Antibody Fv variants against a Clostridium tagluense protein

The target is the peptide maturation system acyl carrier-related protein of Clostridium tagluense, possibly a single domain of it.

Target sequence: MNLKRKSENMINTENILVEIFLKRANINFKDNFQLKKENLLGSKINIPVRELVLALFDVQEKFSISISSEILLSGKFNTFNNINNIVSVAINDKESC

Starting Fv, numbered sequentially along each chain: VH: QVQLVQSGAEVKKPGSSVKVSCKASGYDFSRYNMHWVRQAPGQGLEWMGWISQKYDNIQYNEKFKGRVTITADKSTSTAYMELSSLRSEDTAVYYCARNVRGRRYWGQGTTVTVSS VL: DIQMTQSPSSLSASVGDRVTITCKASQNVFNRLAWYQQKPGKAPKSLISSASRLQSGVPSRFSGSGSGTDFTLTISSLQPEDFATYFCQQYWEFPFTFGQGTKVEIK

Predicted complex (target, then binder):
Amino acid sequence: MNLKRKSENMINTENILVEIFLKRANINFKDNFQLKKENLLGSKINIPVRELVLALFDVQEKFSISISSEILLSGKFNTFNNINNIVSVAINDKESC
Amino acid sequence: QVQLVQSGAEVKKPGSSVKVSCKASGYDFSRYNMHWVRQAPGQGLEWMGWISQKYDNIQYNEKFKGRVTITADKSTSTAYMELSSLRSEDTAVYYCARNVRGRRYWGQGTTVTVSS
Amino acid sequence: DIQMTQSPSSLSASVGDRVTITCKASQNVFNRLAWYQQKPGKAPKSLISSASRLQSGVPSRFSGSGSGTDFTLTISSLQPEDFATYFCQQYWEFPFTFGQGTKVEIK
Repeated sequence: MNLKRKSENMINTENILVEIFLKRANINFKDNFQLKKENLLGSKINIPVRELVLALFDVQEKFSISISSEILLSGKFNTFNNINNIVSVAINDKESC
Repeated sequence: QVQLVQSGAEVKKPGSSVKVSCKASGYDFSRYNMHWVRQAPGQGLEWMGWISQKYDNIQYNEKFKGRVTITADKSTSTAYMELSSLRSEDTAVYYCARNVRGRRYWGQGTTVTVSS
Repeated sequence: DIQMTQSPSSLSASVGDRVTITCKASQNVFNRLAWYQQKPGKAPKSLISSASRLQSGVPSRFSGSGSGTDFTLTISSLQPEDFATYFCQQYWEFPFTFGQGTKVEIK
């Protein structure tokens, strides 16, 4: 197996999200995978609300997607795992057009 | 026109592996995702996983417990699904599928029969 | 996993009848719900996406409605070519899951 080729093919939504939250929450979710299920505004992570809003804009820009107000009002933009799901589904929708 | 052409039917023994191919034409293969779905005889549809090549986003149905590997070869416009440690319950028709402009296209299906 | 439950499992109807098939999700799937038609020996064919969006080339007698957990596929005037099995599928959350199917038989 070619490690260089494997590394080049591992660009994925999760890695992009890890970089966004490293910037916005100062947490590397690749190294802290147990925190992926935790509420970003909860006491274990406690991201400032402003940074979570900026993360939303980063996500929409990086993936060229729009996250619907229905999803946002439902409160699902709240954990790394939920955000990864939202982005993956939105990519599926965009790649269907 | 969009086409998805799958490899031919296979008969396999329990414990072996099968690798089904899905060759795409009529669209930019790298732009769109590919799903794998199976259907056991007389049964409903079961989603196995998908790949988005643009984002290298690969998702699997956990029910297969790591027995499924989904890959793609951009140079041949071909997607692959490999299922290992085959059991008789894996006897099914395996489909590749993808959406282009709001319309889902399906391969013709690949029948995999697992028997001793 | 989100369980999708269809009703009925099968039905018999005459040409011209209005047919209604329901699909219930065990959790909110928003509008991320698709409907498929499958005839024996054939791959499934997409009818509806986003709960209500009719796919290109699908006759207008097909319509979908609902959001959240309760969804309906309606065939306003059943035709002989509509004999098939119909599946719903949620695509809100991995793993994507299908209903068990509804077989529509023409009397």

All structures and all shifts in binding described here are computed, and none has been checked by experiment.

Mutant 1. Three changes, Y to M at VH position 32, S to A at VH position 52 and R to G at VL position 32, rank worse than the starting design, which remains the incumbent. Originally, VH Y32 rests against target E95 and hydrogen-bonds to the target C97 backbone, VH S52 hydrogen-bonds to target E95, and VL R32 forms a salt bridge with target D93. The replacements cannot supply those polar groups, but the mutant cannot be placed reliably on the target, so its contacts are unknown.

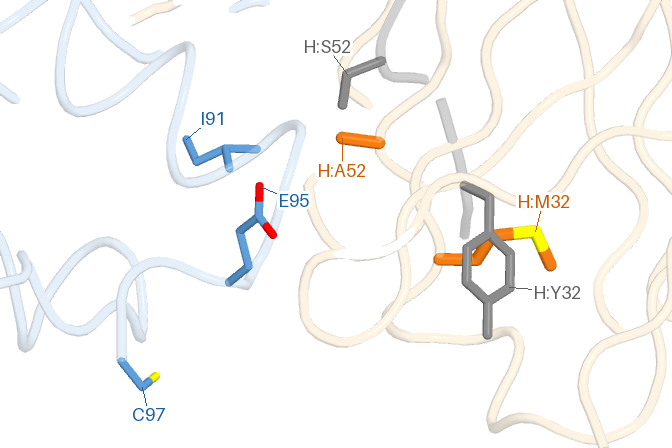
VH Y32M and S52A near target I91, E95 and C97, with old side chains gray, new ones orange and target residues blue. Here and below, any dashes link polar atoms that lie close in one sampled model; the text goes by what most predictions agree on, which may be fewer bonds.

Mutant 2. R to K at VH position 101, in CDR-H3, leaves the ranking essentially level, and the incumbent stays. Both residues hydrogen-bond to target S96 backbone to backbone, which probably makes the choice of basic side chain unimportant. VL F96 gains contact with target V89.

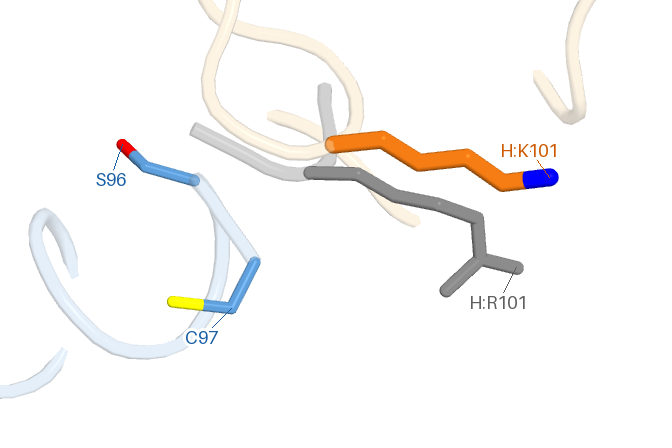
VH R101K beside target S96 and C97.

Mutant 3. K to S at VH position 54, in CDR-H2, gives a better predicted binder and a new incumbent. The lysine holds its positive charge near that of target K94, whereas the small, neutral serine only grazes target E95. Relief of repulsion is the likely benefit.

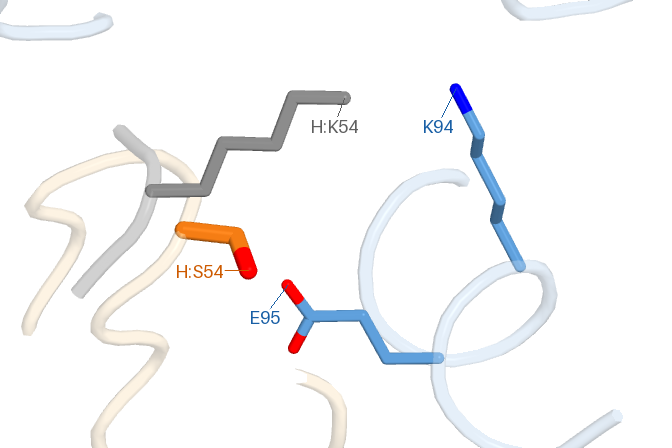
VH K54S with target K94 and E95.

Mutant 4. D to G at VH position 56 with F to P at VL position 94 is expected to hurt, and is dropped. VH D56 brushes target residues 10 to 13, while glycine makes no lasting contact. VL F94, in CDR-L3, lies against target S88 and V89 and hydrogen-bonds through its backbone to target N85. Proline, smaller and lacking a backbone NH, merely skims that asparagine. Hydrogen bonds from VH Y55 to target K94 and from VH Q59 to target S88 also disappear. Either change could be responsible.

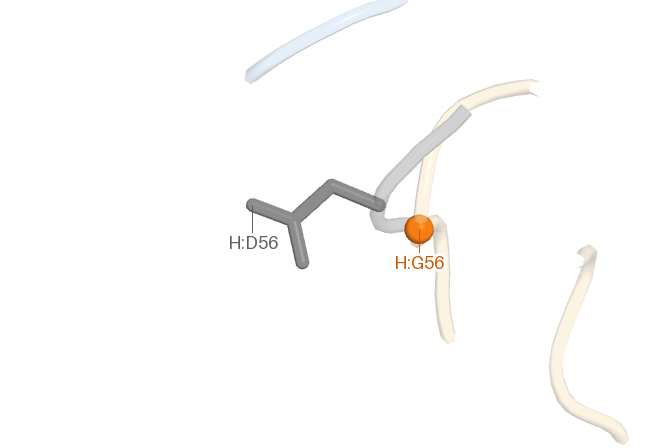
VH D56G, with the old binder overlaid on the new pose and no target residue near enough to draw.

Mutant 5. Y to H at VH position 55, R to K at VH position 101 and F to G at VL position 30 together rank far better, and all enter the incumbent. VH Y55 touches target F63, I91 and E95 and hydrogen-bonds to target K94 and the F63 backbone. The smaller histidine keeps target I91, bonds to target E95 and uses its backbone to bond to target T13. VH N33 also gains a bond to target E95. VH K101 keeps its backbone link, while VL G30 gives up most of the phenylalanine's contact with target E70. Added polar partners for target E95 may explain the gain, though neither the histidine nor the glycine is tested alone.

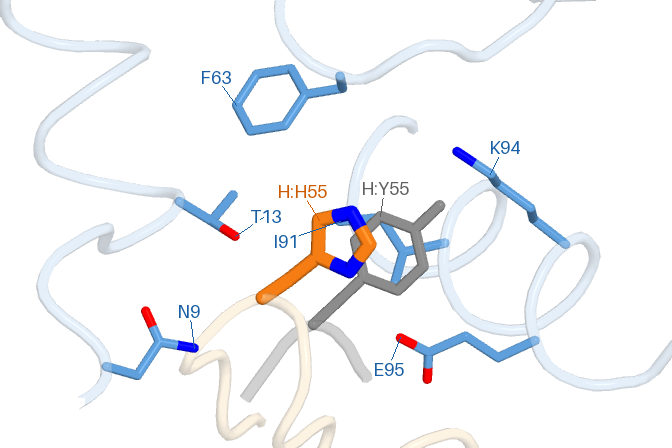
VH Y55H among target N9, T13, F63, I91, K94 and E95.

Mutant 6. A much poorer predicted binder results from G to K at VL position 30 with F to T at VL position 94, and the incumbent stands. The lysine, like the glycine, hardly reaches target E70. The threonine keeps the backbone bond to target N85 and adds another, but loses the ring's contact with target S88 and V89. VH W50 also loses its hydrogen bond to target N92. An extra polar bond may be poor compensation for uncovering this helix surface.

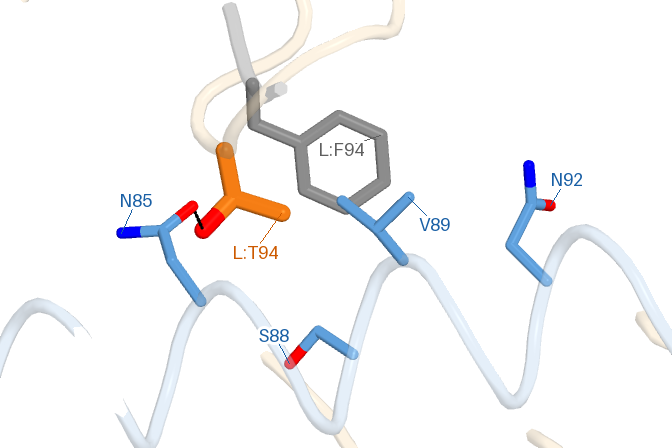
VL F94T with target N85, S88, V89 and N92.

Mutant 7. Changing S to Y at VH position 52, Q to Y at VH position 59 and K to L at VH position 101 is computed to be strongly unfavorable, so none is kept. VH Y52 still bonds to target E95 and now presses against target I91. VH Y59 trades the glutamine's bond to target S88 for one to target N85, and VH L101 loses the backbone link to target S96. The Fv settles differently, and VH H55 leaves target T13 and I91. The added bulk plausibly displaces CDR-H2.

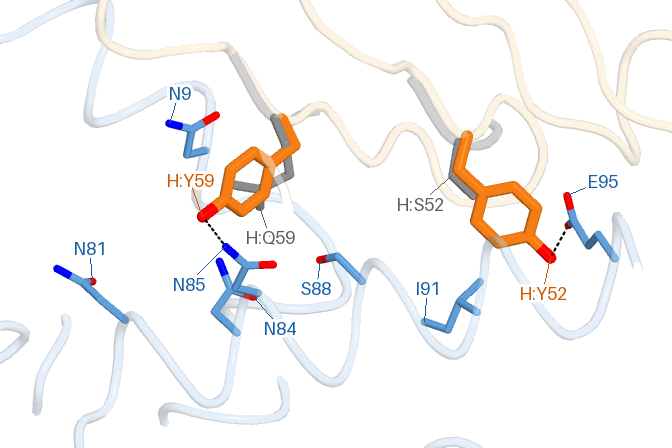
VH Q59Y and S52Y, with the old binder overlaid on the new pose, near target N84, N85, S88, I91 and E95.

Mutant 8. N to D at VL position 28, in CDR-L1, ranks worse and is discarded. The neutral amide sits lightly against target E70, and aspartate brings a negative charge to that same acid, so repulsion is the likely cost. Farther away, VH N33 and H55 lose their bonds to target E95.

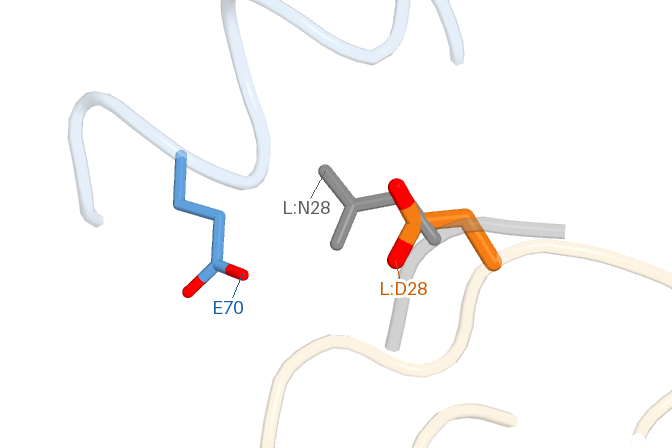
VL N28D next to target E70.

Mutant 9. S to T at VH position 52 with F to Y at VL position 94 is expected to hurt badly, leaving the incumbent in place. The threonine touches target E95 without the serine's hydrogen bond. The tyrosine retains target N85 and S88 but not V89, and VH W50 loses both its contact with target I91 and its bond to target N92. Even an added methyl and hydroxyl seem hard to accommodate, although their effects cannot be separated.

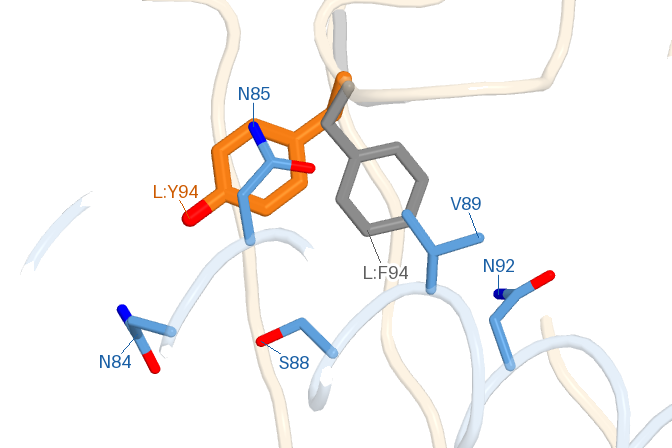
VL F94Y with target N84, N85, S88, V89 and N92.

Mutant 10. Y to I at VH position 32 and R to K at VL position 32 are computed to be favorable, and the pair is carried forward. In CDR-H1, the isoleucine gives up the tyrosine's contact with target E95. In CDR-L1, the lysine preserves the salt bridge to target D93. VH H55 now leans on target E95, while VH N33 loses a bond to target N92 and VH S54 one to target E95. These contacts do not account for the improvement.

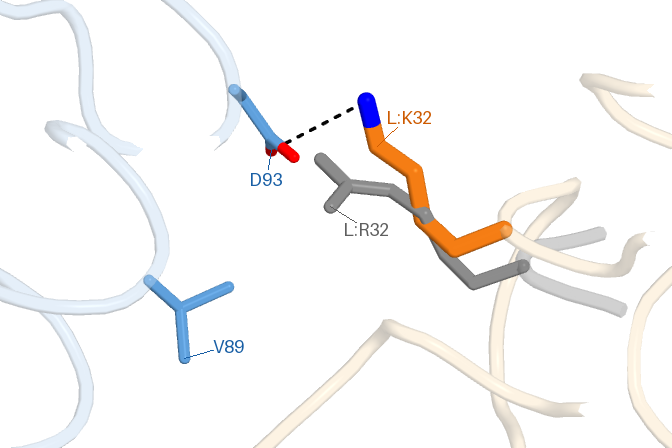
VL R32K beside target V89 and D93.

Mutant 11. With D to W at VH position 56 and W to N at VL position 92, the design ranks worse and is set aside. The new tryptophan lies against target I11, where the aspartate met target N12. The old one, VL W92, covers target E70 and I71, but asparagine only grazes target V89. VH W50 again loses its bond to target N92. Exposing the nonpolar target I71 is one plausible cost.

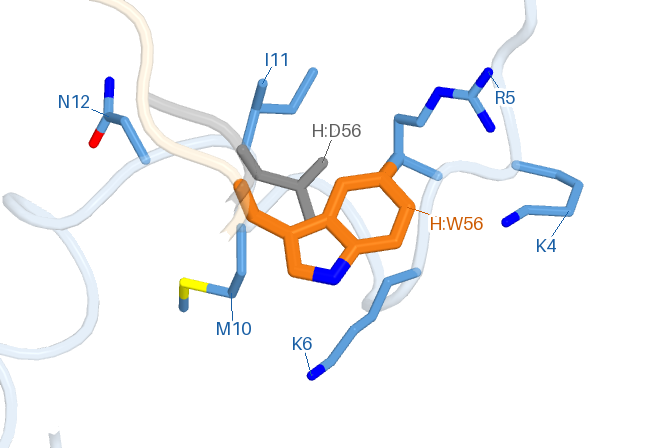
VH D56W near target K4, R5, K6, M10, I11 and N12.

Mutant 12. Three CDR-H2 changes, S to N at VH position 54, N to T at VH position 57 and I to Y at VH position 58, yield an equivalent predicted binder, and the incumbent holds. VH N54 is neutral like the serine and similarly marginal to target E95. VH T57 stays against target T13 but lacks the asparagine's bonds to target T13 and S88. VH Y58 reaches target M10, whereas the isoleucine has no regular partner. Gains and losses may cancel.

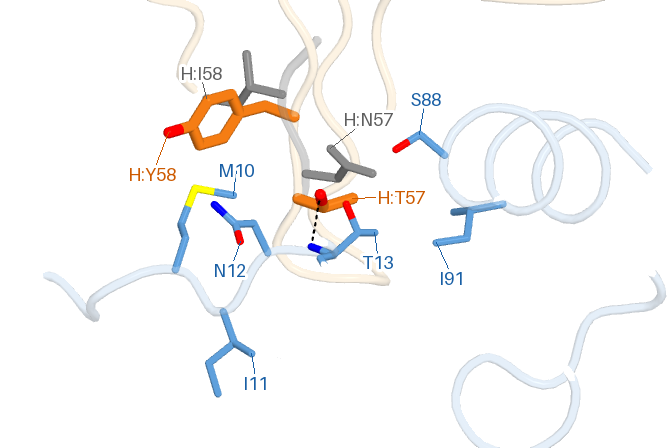
VH N57T and I58Y with target M10, I11, N12, T13, S88 and I91.

Mutant 13. F to V at VL position 94, on its own, ranks far worse and is rejected. The backbone bond to target N85 survives, but valine does not reach target S88 or V89. The Fv repositions, and bonds from VH W50 to target N92, VH H55 to target T13 and VL Q27 to target K76 break. Hydrophobicity alone is apparently insufficient. Every replacement tried here loses target V89, suggesting that the phenyl ring's particular fit matters.

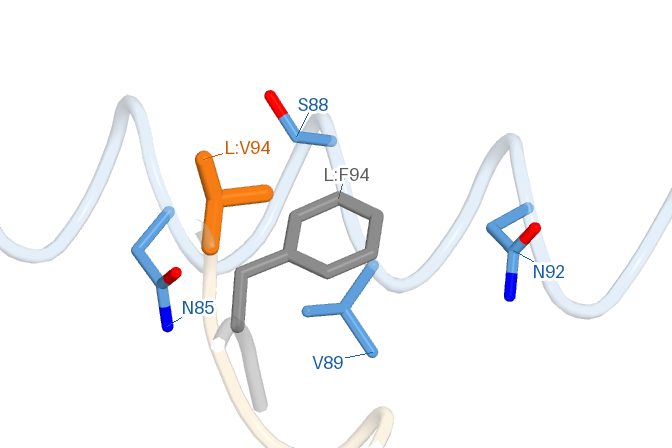
VL F94V with target N85, S88, V89 and N92.

Mutant 14. S to Q at VH position 52 plus F to Y at VL position 96 makes a far poorer predicted binder, and neither change is retained. Glutamine still bonds to target E95, but VH W50 loses contact with target I91. VL Y96 exchanges the phenylalanine's nonpolar contact with target V89 for a hydrogen bond to target N92. Each larger residue tried at VH position 52 accompanies a steep fall, which hints at limited room, though another change is always present.

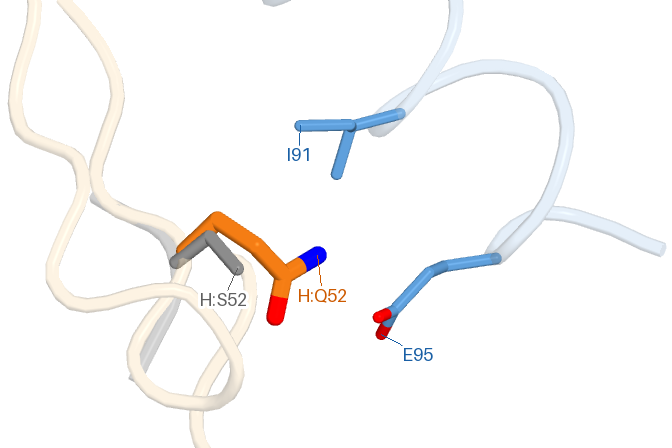
VH S52Q beside target I91 and E95.

Mutant 15. N to T at VH position 57 with N to S at VL position 28 is expected to make little difference, so the incumbent continues. This time the threonine bonds to target T13 and touches target N12, though the bond to target S88 is again absent. The serine remains at the fringe of target E70 and, unlike aspartate, adds no charge. Both sites seem to tolerate small, neutral polar residues.

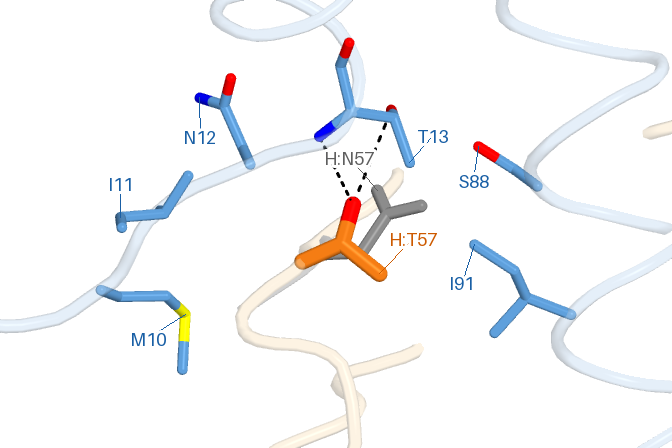
VH N57T among target M10, I11, N12, T13, S88 and I91.

Mutant 16. I to Y at VH position 58 and Y to T at VL position 91 are computed to be about neutral, and are not adopted. Neither residue at VH position 58 consistently meets the target. VL Y91 skims target V89 and D93, and threonine skims only the valine. VH S52 loses its bond to target E95 while the VH Q53 backbone gains one, perhaps compensating.

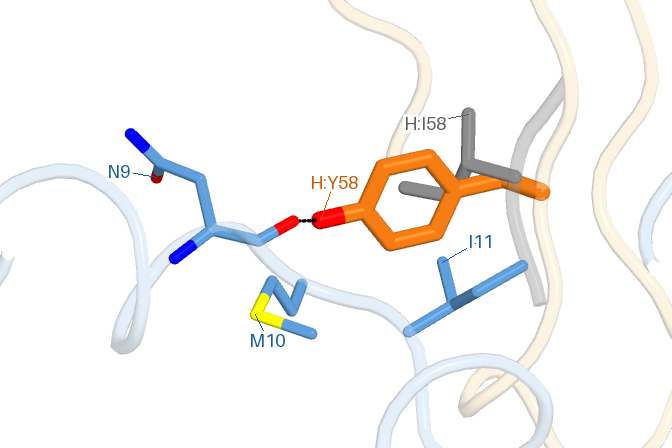
VH I58Y near target N9, M10 and I11.

Mutant 17. E to H at VL position 93, in CDR-L3, is expected to hurt, and the glutamate stays. It forms a salt bridge with target K76, whereas histidine lies against target N85 and hydrogen-bonds there. The new bond is probably worth less than the lost charge pair.

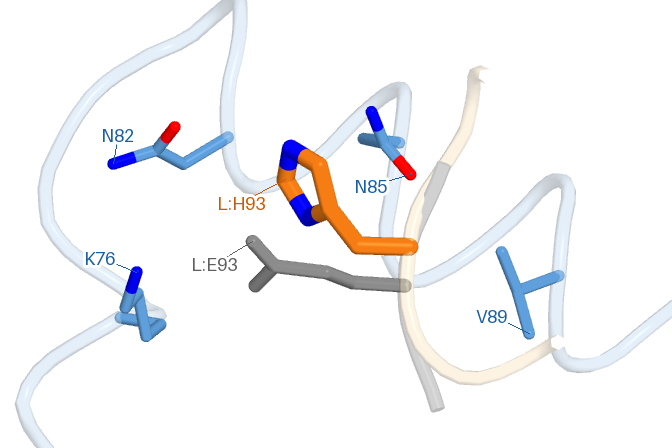
VL E93H with target K76, N82, N85 and V89.

Mutant 18. I to S at VH position 58 with Y to R at VL position 91 ranks better and becomes the incumbent. Serine, like isoleucine, stays clear of the target. Arginine lightly touches target V89 and N92, where tyrosine touched target V89 and D93, and forms no salt bridge. VH S54 regains its bond to target E95 and VH H55 adds a backbone-to-backbone bond with target T13, while VH N33 loses its bond to target E95. The changed residues' own contacts leave the gain unexplained.

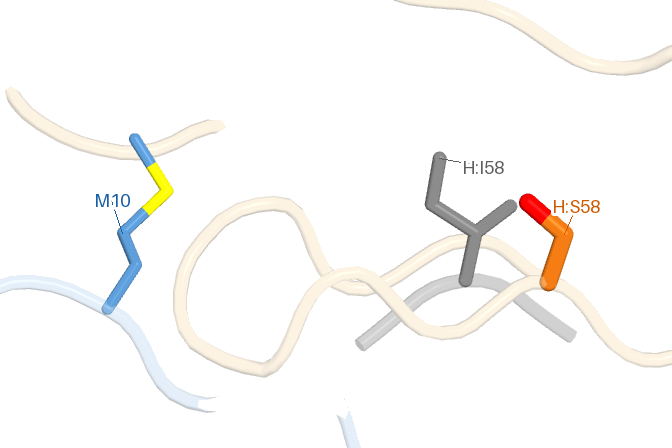
VH I58S near target M10.

The best design overall is mutant 18, a far better predicted binder than the start, with a confidently modelled interface. It carries VH I32, S54, H55, S58 and K101, and VL G30, K32 and R91.

Final Fv: VH: QVQLVQSGAEVKKPGSSVKVSCKASGYDFSRINMHWVRQAPGQGLEWMGWISQSHDNSQYNEKFKGRVTITADKSTSTAYMELSSLRSEDTAVYYCARNVKGRRYWGQGTTVTVSS VL: DIQMTQSPSSLSASVGDRVTITCKASQNVGNKLAWYQQKPGKAPKSLISSASRLQSGVPSRFSGSGSGTDFTLTISSLQPEDFATYFCQQRWEFPFTFGQGTKVEIK

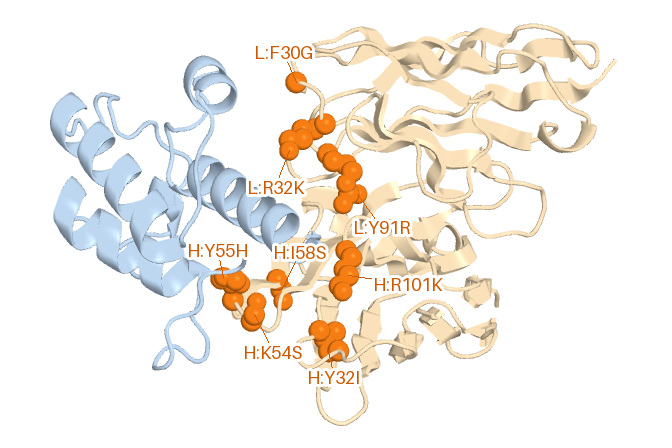
The final complex, with the target pale blue, the binder pale orange and side chains that differ from the start as orange spheres.

The predictions favor aromatic cover over the target helix bearing S88, V89, I91 and N92. Phenylalanine at VL position 94 has the strongest support, with VH W50 and VL F96 alongside it and VL W92 over target E70 and I71. Around this core they favor compact polar side chains: VH S52, S54 and H55 toward target E95, VH H35 toward target N92, and VH N57 and Q59 toward target S88, with threonine tolerated at VH position 57. Backbone bonds from CDR-H2 to target I11 and T13, and from CDR-H3 to target S96, hold the edges.

They also favor matched charges: an acid at VL position 93 for target K76, a base at VL position 32 for target D93, and neutral residues at VH position 54 and VL position 28, near target K94 and E70 respectively. The things to avoid are like charges at those last two sites, replacing VL F94, trading nonpolar contact with target V89 for a hydrogen bond and, on less direct evidence, anything larger than serine at VH position 52.